The binder covers a patch of β-strands on its target, together with the loops and helices that border them, a surface that mixes aromatic and aliphatic side chains with charged ones. The target is a CesT family type III secretion system chaperone from Noviherbaspirillum, possibly a single domain of it, and the binder is a 123-residue nanobody.

Target sequence: MTETEFKNLCRQLSQSLGQADCESLGTSGRVQIDGIDLALFFDEQDSPDVLYCYVDMGPIPEESRLSAWEQLLVMNLLSGAKTNGVYSLDPASGHGLFVVHFMLPEKIEPETLAAAFRIYAQQAKAFQASLQEDADGGGMAGAAVSERAQFFNGMA

Starting nanobody: QVQLQESGGGLVQAGGSLRLSCTTSGLLHRLSEISWFRQAPGEEREFVGAIIIVSRITDYADSVKGRFTISRDNAKNTFYLQMNSLKTEDTAVYYCAALRPFGKPRESEYAYWGQGTQVTVSS

Here is the predicted structure of the unmutated complex.
Amino acid sequence: MTETEFKNLCRQLSQSLGQADCESLGTSGRVQIDGIDLALFFDEQDSPDVLYCYVDMGPIPEESRLSAWEQLLVMNLLSGAKTNGVYSLDPASGHGLFVVHFMLPEKIEPETLAAAFRIYAQQAKAFQASLQEDADGGGMAGAAVSERAQFFNGMA
Amino acid sequence: QVQLQESGGGLVQAGGSLRLSCTTSGLLHRLSEISWFRQAPGEEREFVGAIIIVSRITDYADSVKGRFTISRDNAKNTFYLQMNSLKTEDTAVYYCAALRPFGKPRESEYAYWGQGTQVTVSS
Repeated sequence: MTETEFKNLCRQLSQSLGQADCESLGTSGRVQIDGIDLALFFDEQDSPDVLYCYVDMGPIPEESRLSAWEQLLVMNLLSGAKTNGVYSLDPASGHGLFVVHFMLPEKIEPETLAAAFRIYAQQAKAFQASLQEDADGGGMAGAAVSERAQFFNGMA
Repeated sequence: QVQLQESGGGLVQAGGSLRLSCTTSGLLHRLSEISWFRQAPGEEREFVGAIIIVSRITDYADSVKGRFTISRDNAKNTFYLQMNSLKTEDTAVYYCAALRPFGKPRESEYAYWGQGTQVTVSS
């Protein structure tokens, strides 16, 4: 994919996502969907065949850290082909992070990418909500772990 | 981890030119922006300019617009600050810094900083 194709893809994605500004995604590499920050990276010189997508899963409260980290690891086990990405941590901020690499992005329909991004935003929003519920009164019980795994997958 | 290292500082006469380098060690796709800051003795650190990696769009402080240019080496993870028409008030320690994909463009958000390189402009 060329830089020109990347910028055109970003316009089409912004249109499919209902963004009022269709130029900012290709300019900043950033978009917000339902309050969830996503970032795109593309560099024709470094990785012409890869579109990197990052999803900010939000801050992880210290009191929930161990449980949240376990949940992210379990989500990697359970999410397989559904999301085609990896749950991780941003080592500098401690935020949860979701990373997906799209190979040969010029062959992927913009509407397919837009649909995937909406799913990623929904999953991040669900994860953030589960952390707030745990902070308000949740324990680290086995039932709580099962509830979080179900919550992250949205269908489990 | 991403590490940044500046080079190319030195002594130059007013009206002269100097090119600073910022070499990144690490995966470029973990960064959204490379920026230059400077700090003169006894002053607060100030923004000089930035390049957005995905678009190569640059932005500059008003004090350096038209004189300074940020660019990237096509074959390397190296970013340049070309400084032309230098003035004595450009004397400072220059730092390169990097934002992560979700960092906002403010000084407290830059996750990675170089050690700095001294630029001295004599009259």

All structures and binding outcomes here come from computation, and none is a measurement. Numbering is sequential along each chain and follows no antibody scheme.

At the start, the binder's CDR1 and CDR2 meet around target Phe41, CDR2 also reaches the helix carrying target Thr27, and CDR3 lies across the strands near target Arg30 and Tyr54. Each step mutates the reference, meaning the best design so far, and is compared with it. Mutations are always in the binder and carry forward only if the variant becomes the reference.

## Step 1: Ser55Tyr/Phe102Ile

Carrying Ser55Tyr/Phe102Ile, the binder is predicted to bind worse than the reference. In CDR2, binder Ser55 rests against target Thr27 and hydrogen-bonds to its backbone. In CDR3, binder Phe102 covers target Asp37, Leu38, Ala39, Tyr54, Val55, Asp56 and Leu97. The variant cannot be placed reliably on the target, and with two contact sites altered, neither mutation can be singled out.

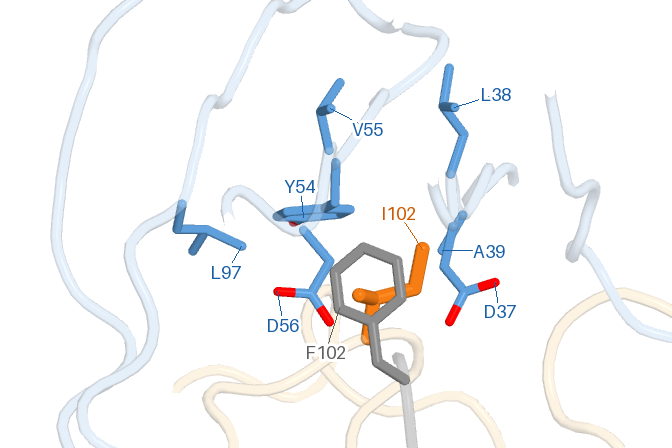
Phe102Ile, laid onto the earlier design's pose near target Ala39, Tyr54 and Leu97, with the old side chain gray, the new one orange and target residues blue. Dashes in these pictures mark polar contacts in a single prediction; the text counts only contacts that most of the models share.

## Step 2: Arg100His

Versus the reference, the Arg100His variant is predicted to be the weaker binder. Binder Arg100, in CDR3, forms a salt bridge with target Asp90 and lies against Ala92 in the same loop. Histidine is shorter, stiffer and mostly neutral. Its contacts are uncertain, so the effects of shape and charge cannot be separated.

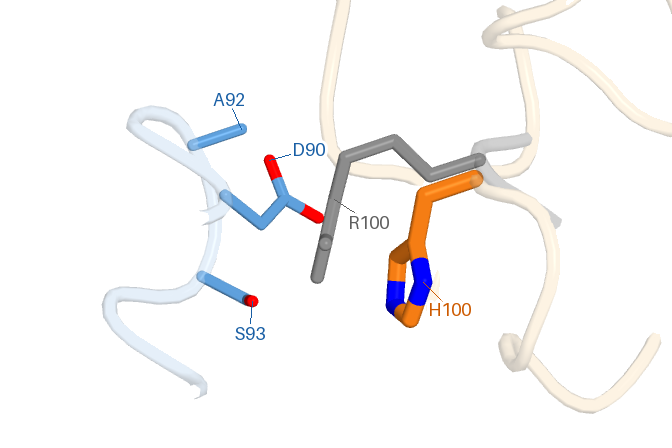
Arg100His beside target Asp90, Ala92 and Ser93.

## Step 3: Ser55Arg

The thing to know about Ser55Arg is that it is expected to weaken the interaction with the target. No dependable binding geometry emerges. Serine's short hydroxyl reaches the backbone of target Thr27 at close range, and a long, charged arginine probably cannot occupy the same space.

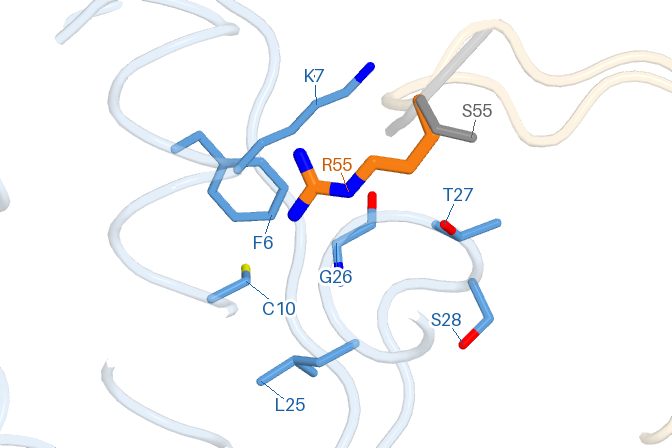
Ser55Arg, laid onto the earlier design's pose near target Phe6, Lys7 and Thr27.

## Step 4: Leu31Ile/Pro101Tyr

As far as predicted binding goes, Leu31Ile/Pro101Tyr is detrimental. Binder Leu31, in CDR1, only grazes target Phe41. Binder Pro101, in CDR3, sits against target Tyr54 and makes a backbone hydrogen bond to target Arg30. Tyrosine adds bulk and removes proline's restraint on the loop, a plausible cause, but the variant's placement is unresolved and either mutation could be responsible.

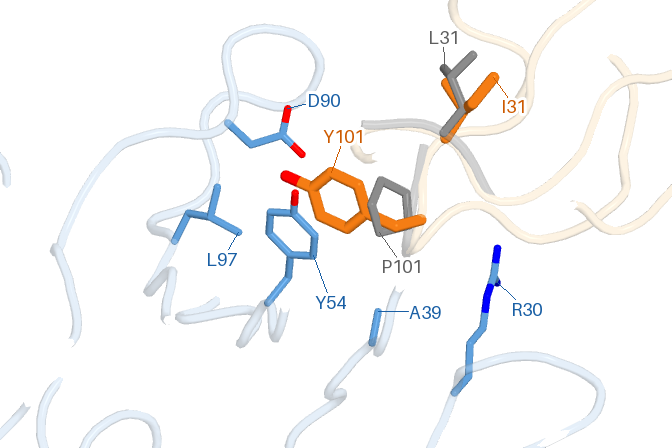
Pro101Tyr and Leu31Ile, with target Arg30, Ala39, Tyr54 and Asp90.

## Step 5: Gly103Ile

For Gly103Ile, the computed call is worse. Binder Gly103 hydrogen-bonds through its backbone to target Arg30, and the variant has no trustworthy bound structure. Glycine permits close approach and backbone angles that β-branched isoleucine resists, so this part of CDR3 may need its small size or flexibility.

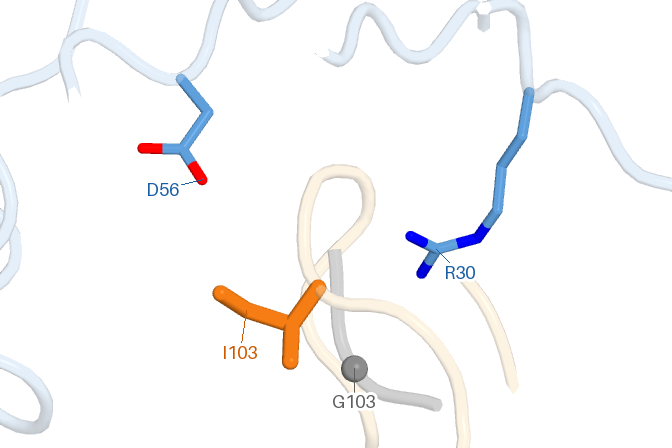
Gly103Ile near target Arg30 and Asp56.

## Step 6: Ser55Tyr

With Ser55Tyr alone, the binder is modelled as binding worse than the reference, again without a clear placement. Tyrosine keeps a hydroxyl, but likely holds it too far out to replace serine's bond to target Thr27. This mutation could account for step 1 by itself, which leaves Phe102Ile unjudged.

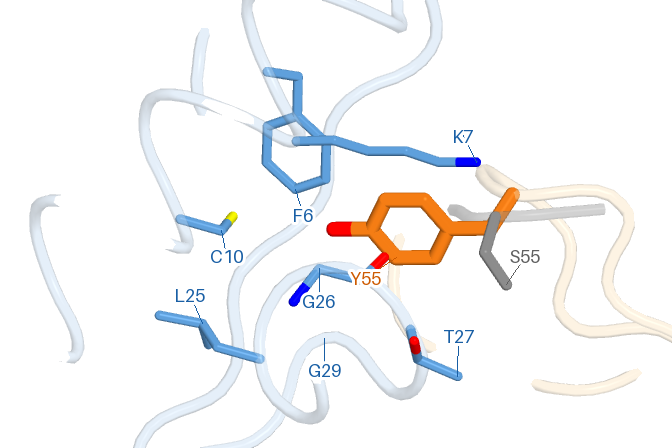
Ser55Tyr, laid onto the earlier design's pose near target Phe6, Leu25 and Thr27.

## Step 7: Ser55Asn

Against the reference, the Ser55Asn variant is expected to bind more weakly. Asparagine is fairly small and can donate a hydrogen bond, yet it yields no credible model of the complex. Polarity alone seems insufficient beside target Thr27, where serine's exact reach may matter.

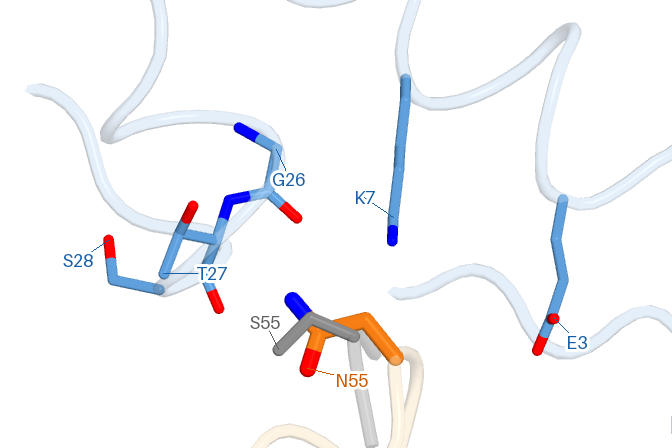
Ser55Asn, laid onto the earlier design's pose near target Gly26, Thr27 and Ser28.

## Step 8: Val54Phe

Val54Phe weakens the predicted interaction with the target. Binder Val54, in CDR2, lies against target Phe41. Phenylalanine preserves the hydrophobic character, but how the variant sits is unclear, and its broad, rigid ring may be more than the site can hold.

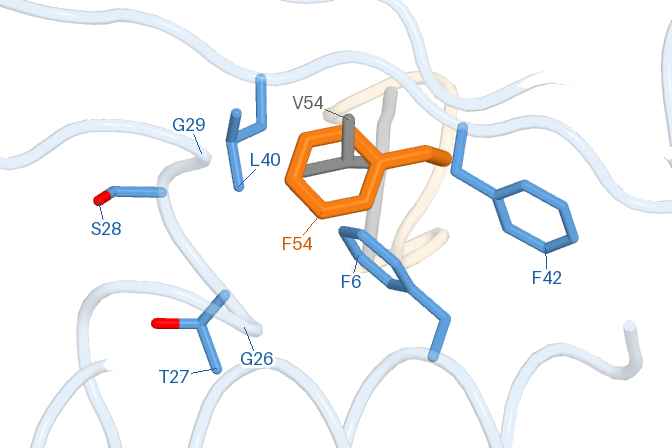
Val54Phe among target Phe6, Gly29, Leu40 and Phe42.

## Step 9: Leu28Arg/Leu31Ile

For binding the target, Leu28Arg/Leu31Ile is computed to be detrimental. Binder Leu28, in CDR1, gives target Phe41 a nonpolar partner, while binder Leu31 only brushes that ring. Arginine might suit the nearby target aspartates, but no reliable structure supports such a pairing. Losing the leucine contact is a possible cause, though Leu31Ile is not cleared.

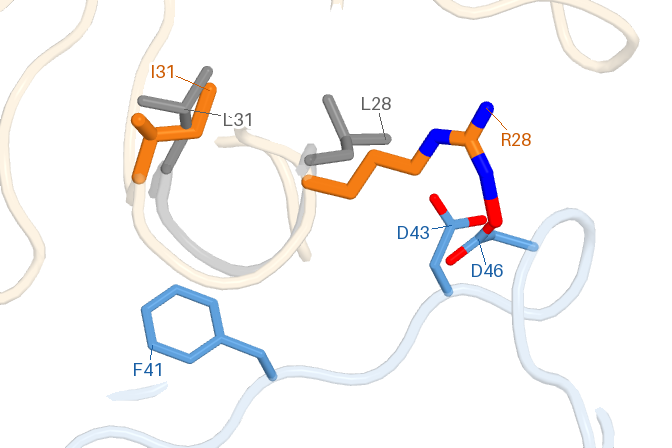
Leu28Arg and Leu31Ile, with target Phe41, Asp43 and Asp46.

## Step 10: Ile57Val

On Ile57Val, the predicted verdict is better. Binder residue 57, in CDR2, leans on target Thr27 both before and after the mutation. Valine is one carbon smaller and may ease the fit against the helix, but the contacts themselves do not explain the gain. This variant becomes the reference.

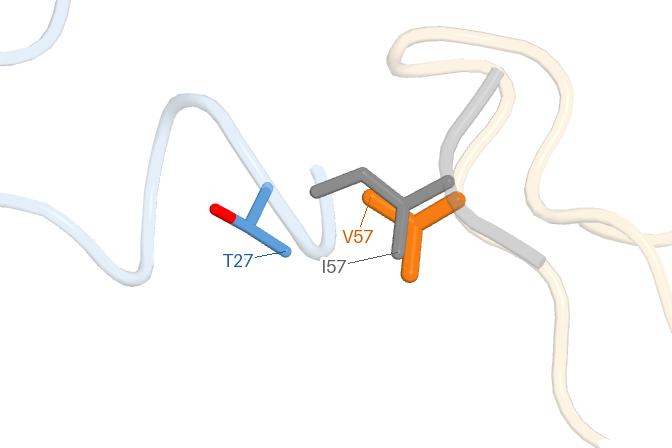
Ile57Val beside target Thr27.

## Step 11: Arg100His

Carrying Arg100His, now alongside Val57, the binder is expected to bind worse than the reference. This time the contacts are defined: binder His100 stays against target Ala92 and exchanges the salt bridge to Asp90 for a hydrogen bond. Histidine can therefore reach this loop, but appears to suit it less well than arginine.

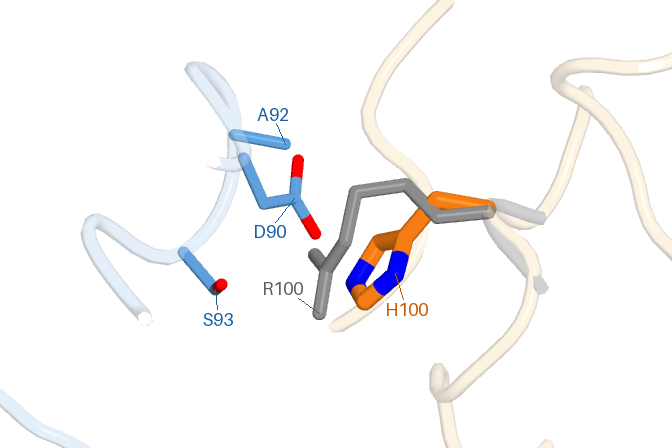
Arg100His with target Asp90, Ala92 and Ser93.

## Step 12: Ile53Val/Leu99Val

Compared with the reference, the Ile53Val/Leu99Val variant is predicted to be a far weaker binder. Binder Ile53, in CDR2, presses on target Phe41, whereas binder Leu99, in CDR3, has only marginal contact with target Arg30. Shortening both could loosen the interface or the nanobody's own loop packing. With no settled placement, the cause remains open.

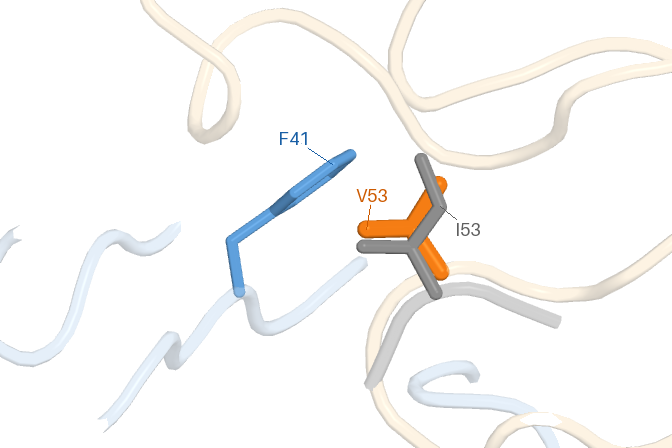
Ile53Val beside target Phe41.

## Step 13: Ser55His

What matters about Ser55His is that it greatly weakens the modelled interaction. The variant's position on the target is uncertain. Histidine can form hydrogen bonds, but like the other replacements here it is larger than serine and probably crowds the approach to target Thr27.

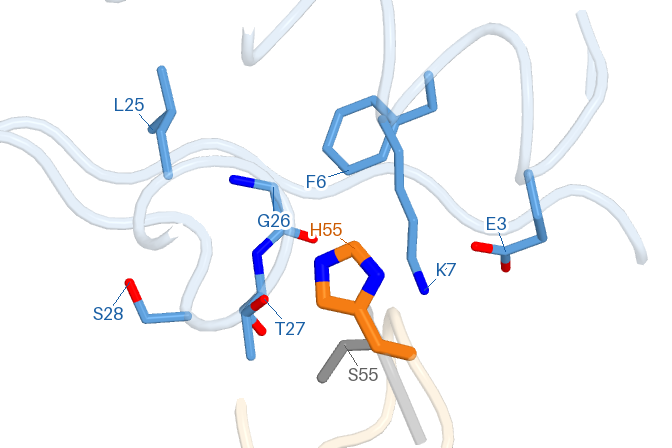
Ser55His near target Lys7, Gly26 and Thr27.

## Step 14: Ser55Asn

As far as computed binding goes, Ser55Asn is strongly detrimental on the Val57 reference. Once more, no convincing complex replaces the one in which serine bonds to the backbone of target Thr27. Trimming nearby binder residue 57 apparently does not make room for an amide.

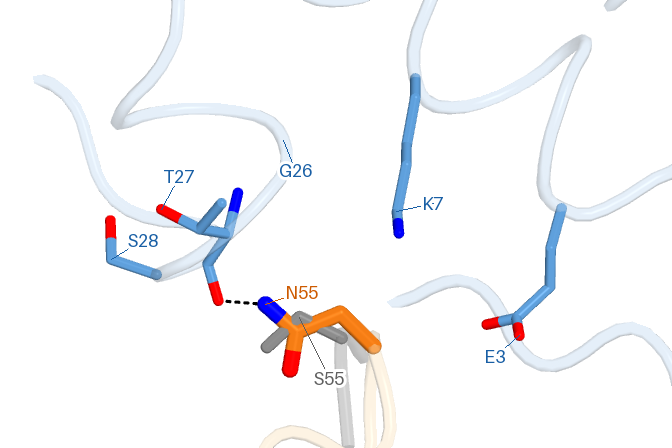
Ser55Asn near target Glu3, Thr27 and Ser28.

## Step 15: Phe102Leu

For Phe102Leu, the modelled call is far better. Binder Leu102 keeps phenylalanine's contacts with target Asp37, Leu38, Ala39, Tyr54, Val55 and Asp56, but no longer reaches Leu97. Elsewhere, binder Leu28 gains contact with target Asp46. A smaller, more flexible hydrophobic side chain may let the nanobody settle more comfortably on the strands. This variant becomes the reference.

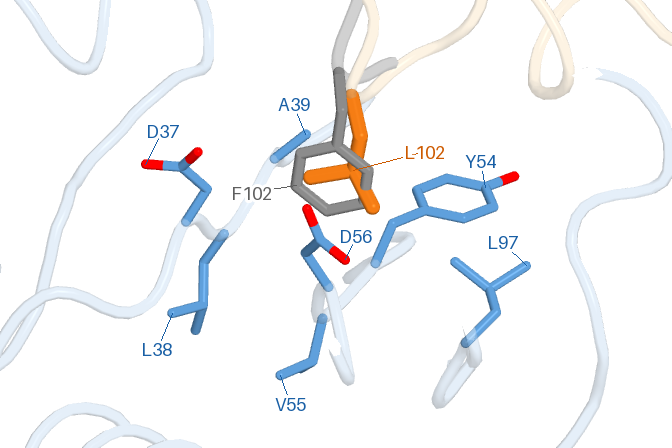
Phe102Leu over target Asp37, Ala39, Tyr54, Asp56 and Leu97.

## Step 16: Val54Ile/Arg100Ser

Carrying Val54Ile/Arg100Ser, the binder is predicted to bind better than the reference. In that reference, binder Val54 only skims target Glu3, Phe6, Gly26 through Gly29, and Phe42. Ile54 nestles against target Phe6 and Phe41, suggesting that one extra carbon fills space without a ring's bulk.

Binder Ser100 gives up the salt bridge and just grazes target Arg30, Asp90 and Ala92, while binder Ala111 comes to rest on target Ala92. Neither mutation is isolated, but the salt bridge is dispensable in this combination, so lost charge may not fully explain the histidine results. Both mutations enter the reference.

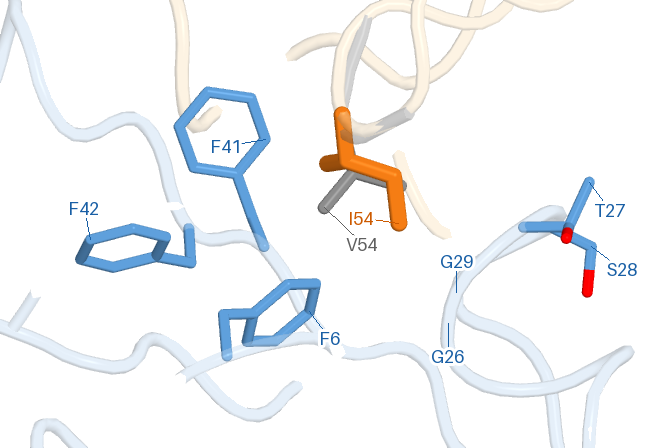
Val54Ile among target Phe6, Thr27, Phe41 and Phe42.

## Step 17: Ile53Lys/Tyr112Leu

Versus the reference, the Ile53Lys/Tyr112Leu variant is expected to be a much weaker binder, and it cannot be positioned with any certainty. Lysine puts a charge where binder Ile53 lies against target Phe41, which may be costly. Binder Tyr112, in CDR3, has little contact with target Pro91 and Ala92 but could support its own loop, so either mutation may contribute.

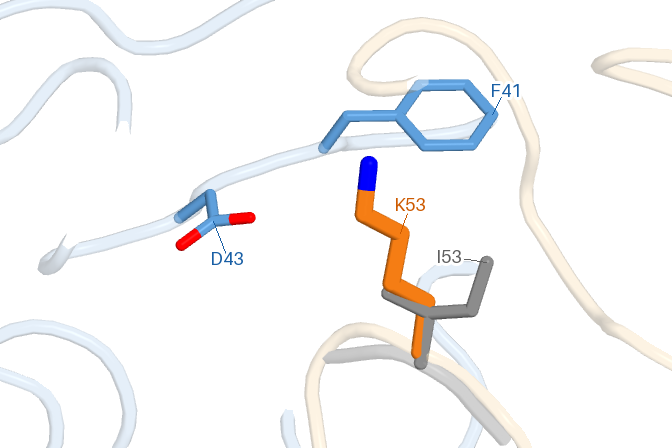
Ile53Lys near target Phe41 and Asp43.

## Step 18: Ser32Phe/Ile53Val

The thing to know about Ser32Phe/Ile53Val is that it weakens the computed interaction. In CDR1, binder residue 32 trades serine's hydrogen bond to target Arg30 for phenylalanine packing on target Ala39, Leu40, Phe41 and Tyr54. Binder Val53 still meets target Phe41. Binder Asn74 gains packing on target Gln45, binder Ser100 a hydrogen bond to target Asp90, and binder Leu102 contact with target Leu97.

These added contacts do not explain the decline. The lost bond to target Arg30 or the smaller side chain at binder position 53 may outweigh them.

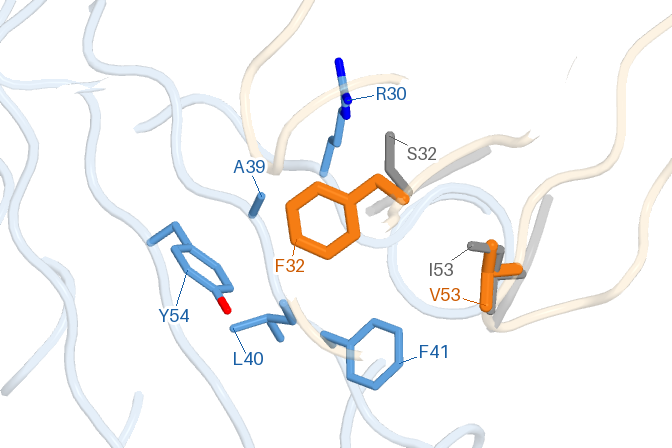
Ser32Phe and Ile53Val, with target Arg30, Ala39, Leu40, Phe41 and Tyr54.

## What the target wants

The best design is the step 16 variant, which carries Val54Ile/Ile57Val/Arg100Ser/Phe102Leu. It is predicted to bind far better than the starting nanobody, and its interface is modelled with confidence.

Final nanobody: QVQLQESGGGLVQAGGSLRLSCTTSGLLHRLSEISWFRQAPGEEREFVGAIIIISRVTDYADSVKGRFTISRDNAKNTFYLQMNSLKTEDTAVYYCAALSPLGKPRESEYAYWGQGTQVTVSS

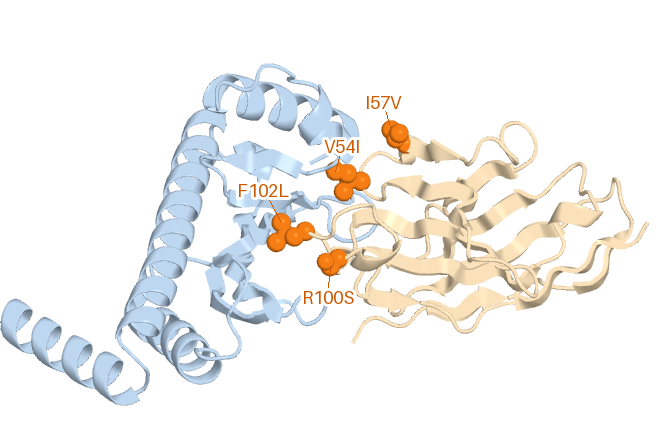
The whole final complex, with the target pale blue, the binder pale orange and side chains that differ from the start as orange spheres.

The predictions favor moderately sized nonpolar side chains on the target's aromatic and strand surfaces. Binder Leu28, Ile53 and Ile54, along with His29, surround target Phe41, and Ile54 also reaches target Phe6. Leucine is preferred to phenylalanine at binder position 102, over target Ala39 and Tyr54. Beside target Thr27, small residues fare best: serine at binder position 55 and valine at 57.

The favored design also keeps polar anchors. Target Arg30 hydrogen-bonds to binder Ser32 and to the backbone of binder Pro101, Leu102 and Gly103. Binder Arg56, Arg72 and Lys104 form salt bridges with target Glu3, Asp43 and Asp37, respectively, although these pairs are untested by mutation. Binder position 100 can do without a charge, at least as serine alongside Ile54.

The predictions argue against enlarging binder Ser55, or placing isoleucine at 103, phenylalanine at 54 or histidine at 100. Charges at binder positions 28 and 53, valine at 53, and aromatic rings at 32 and 101 also deserve caution, though that evidence comes only from paired mutations. Overall, the models favor close-fitting side chains that preserve the hydrogen bonds to target Thr27 and Arg30 over added bulk.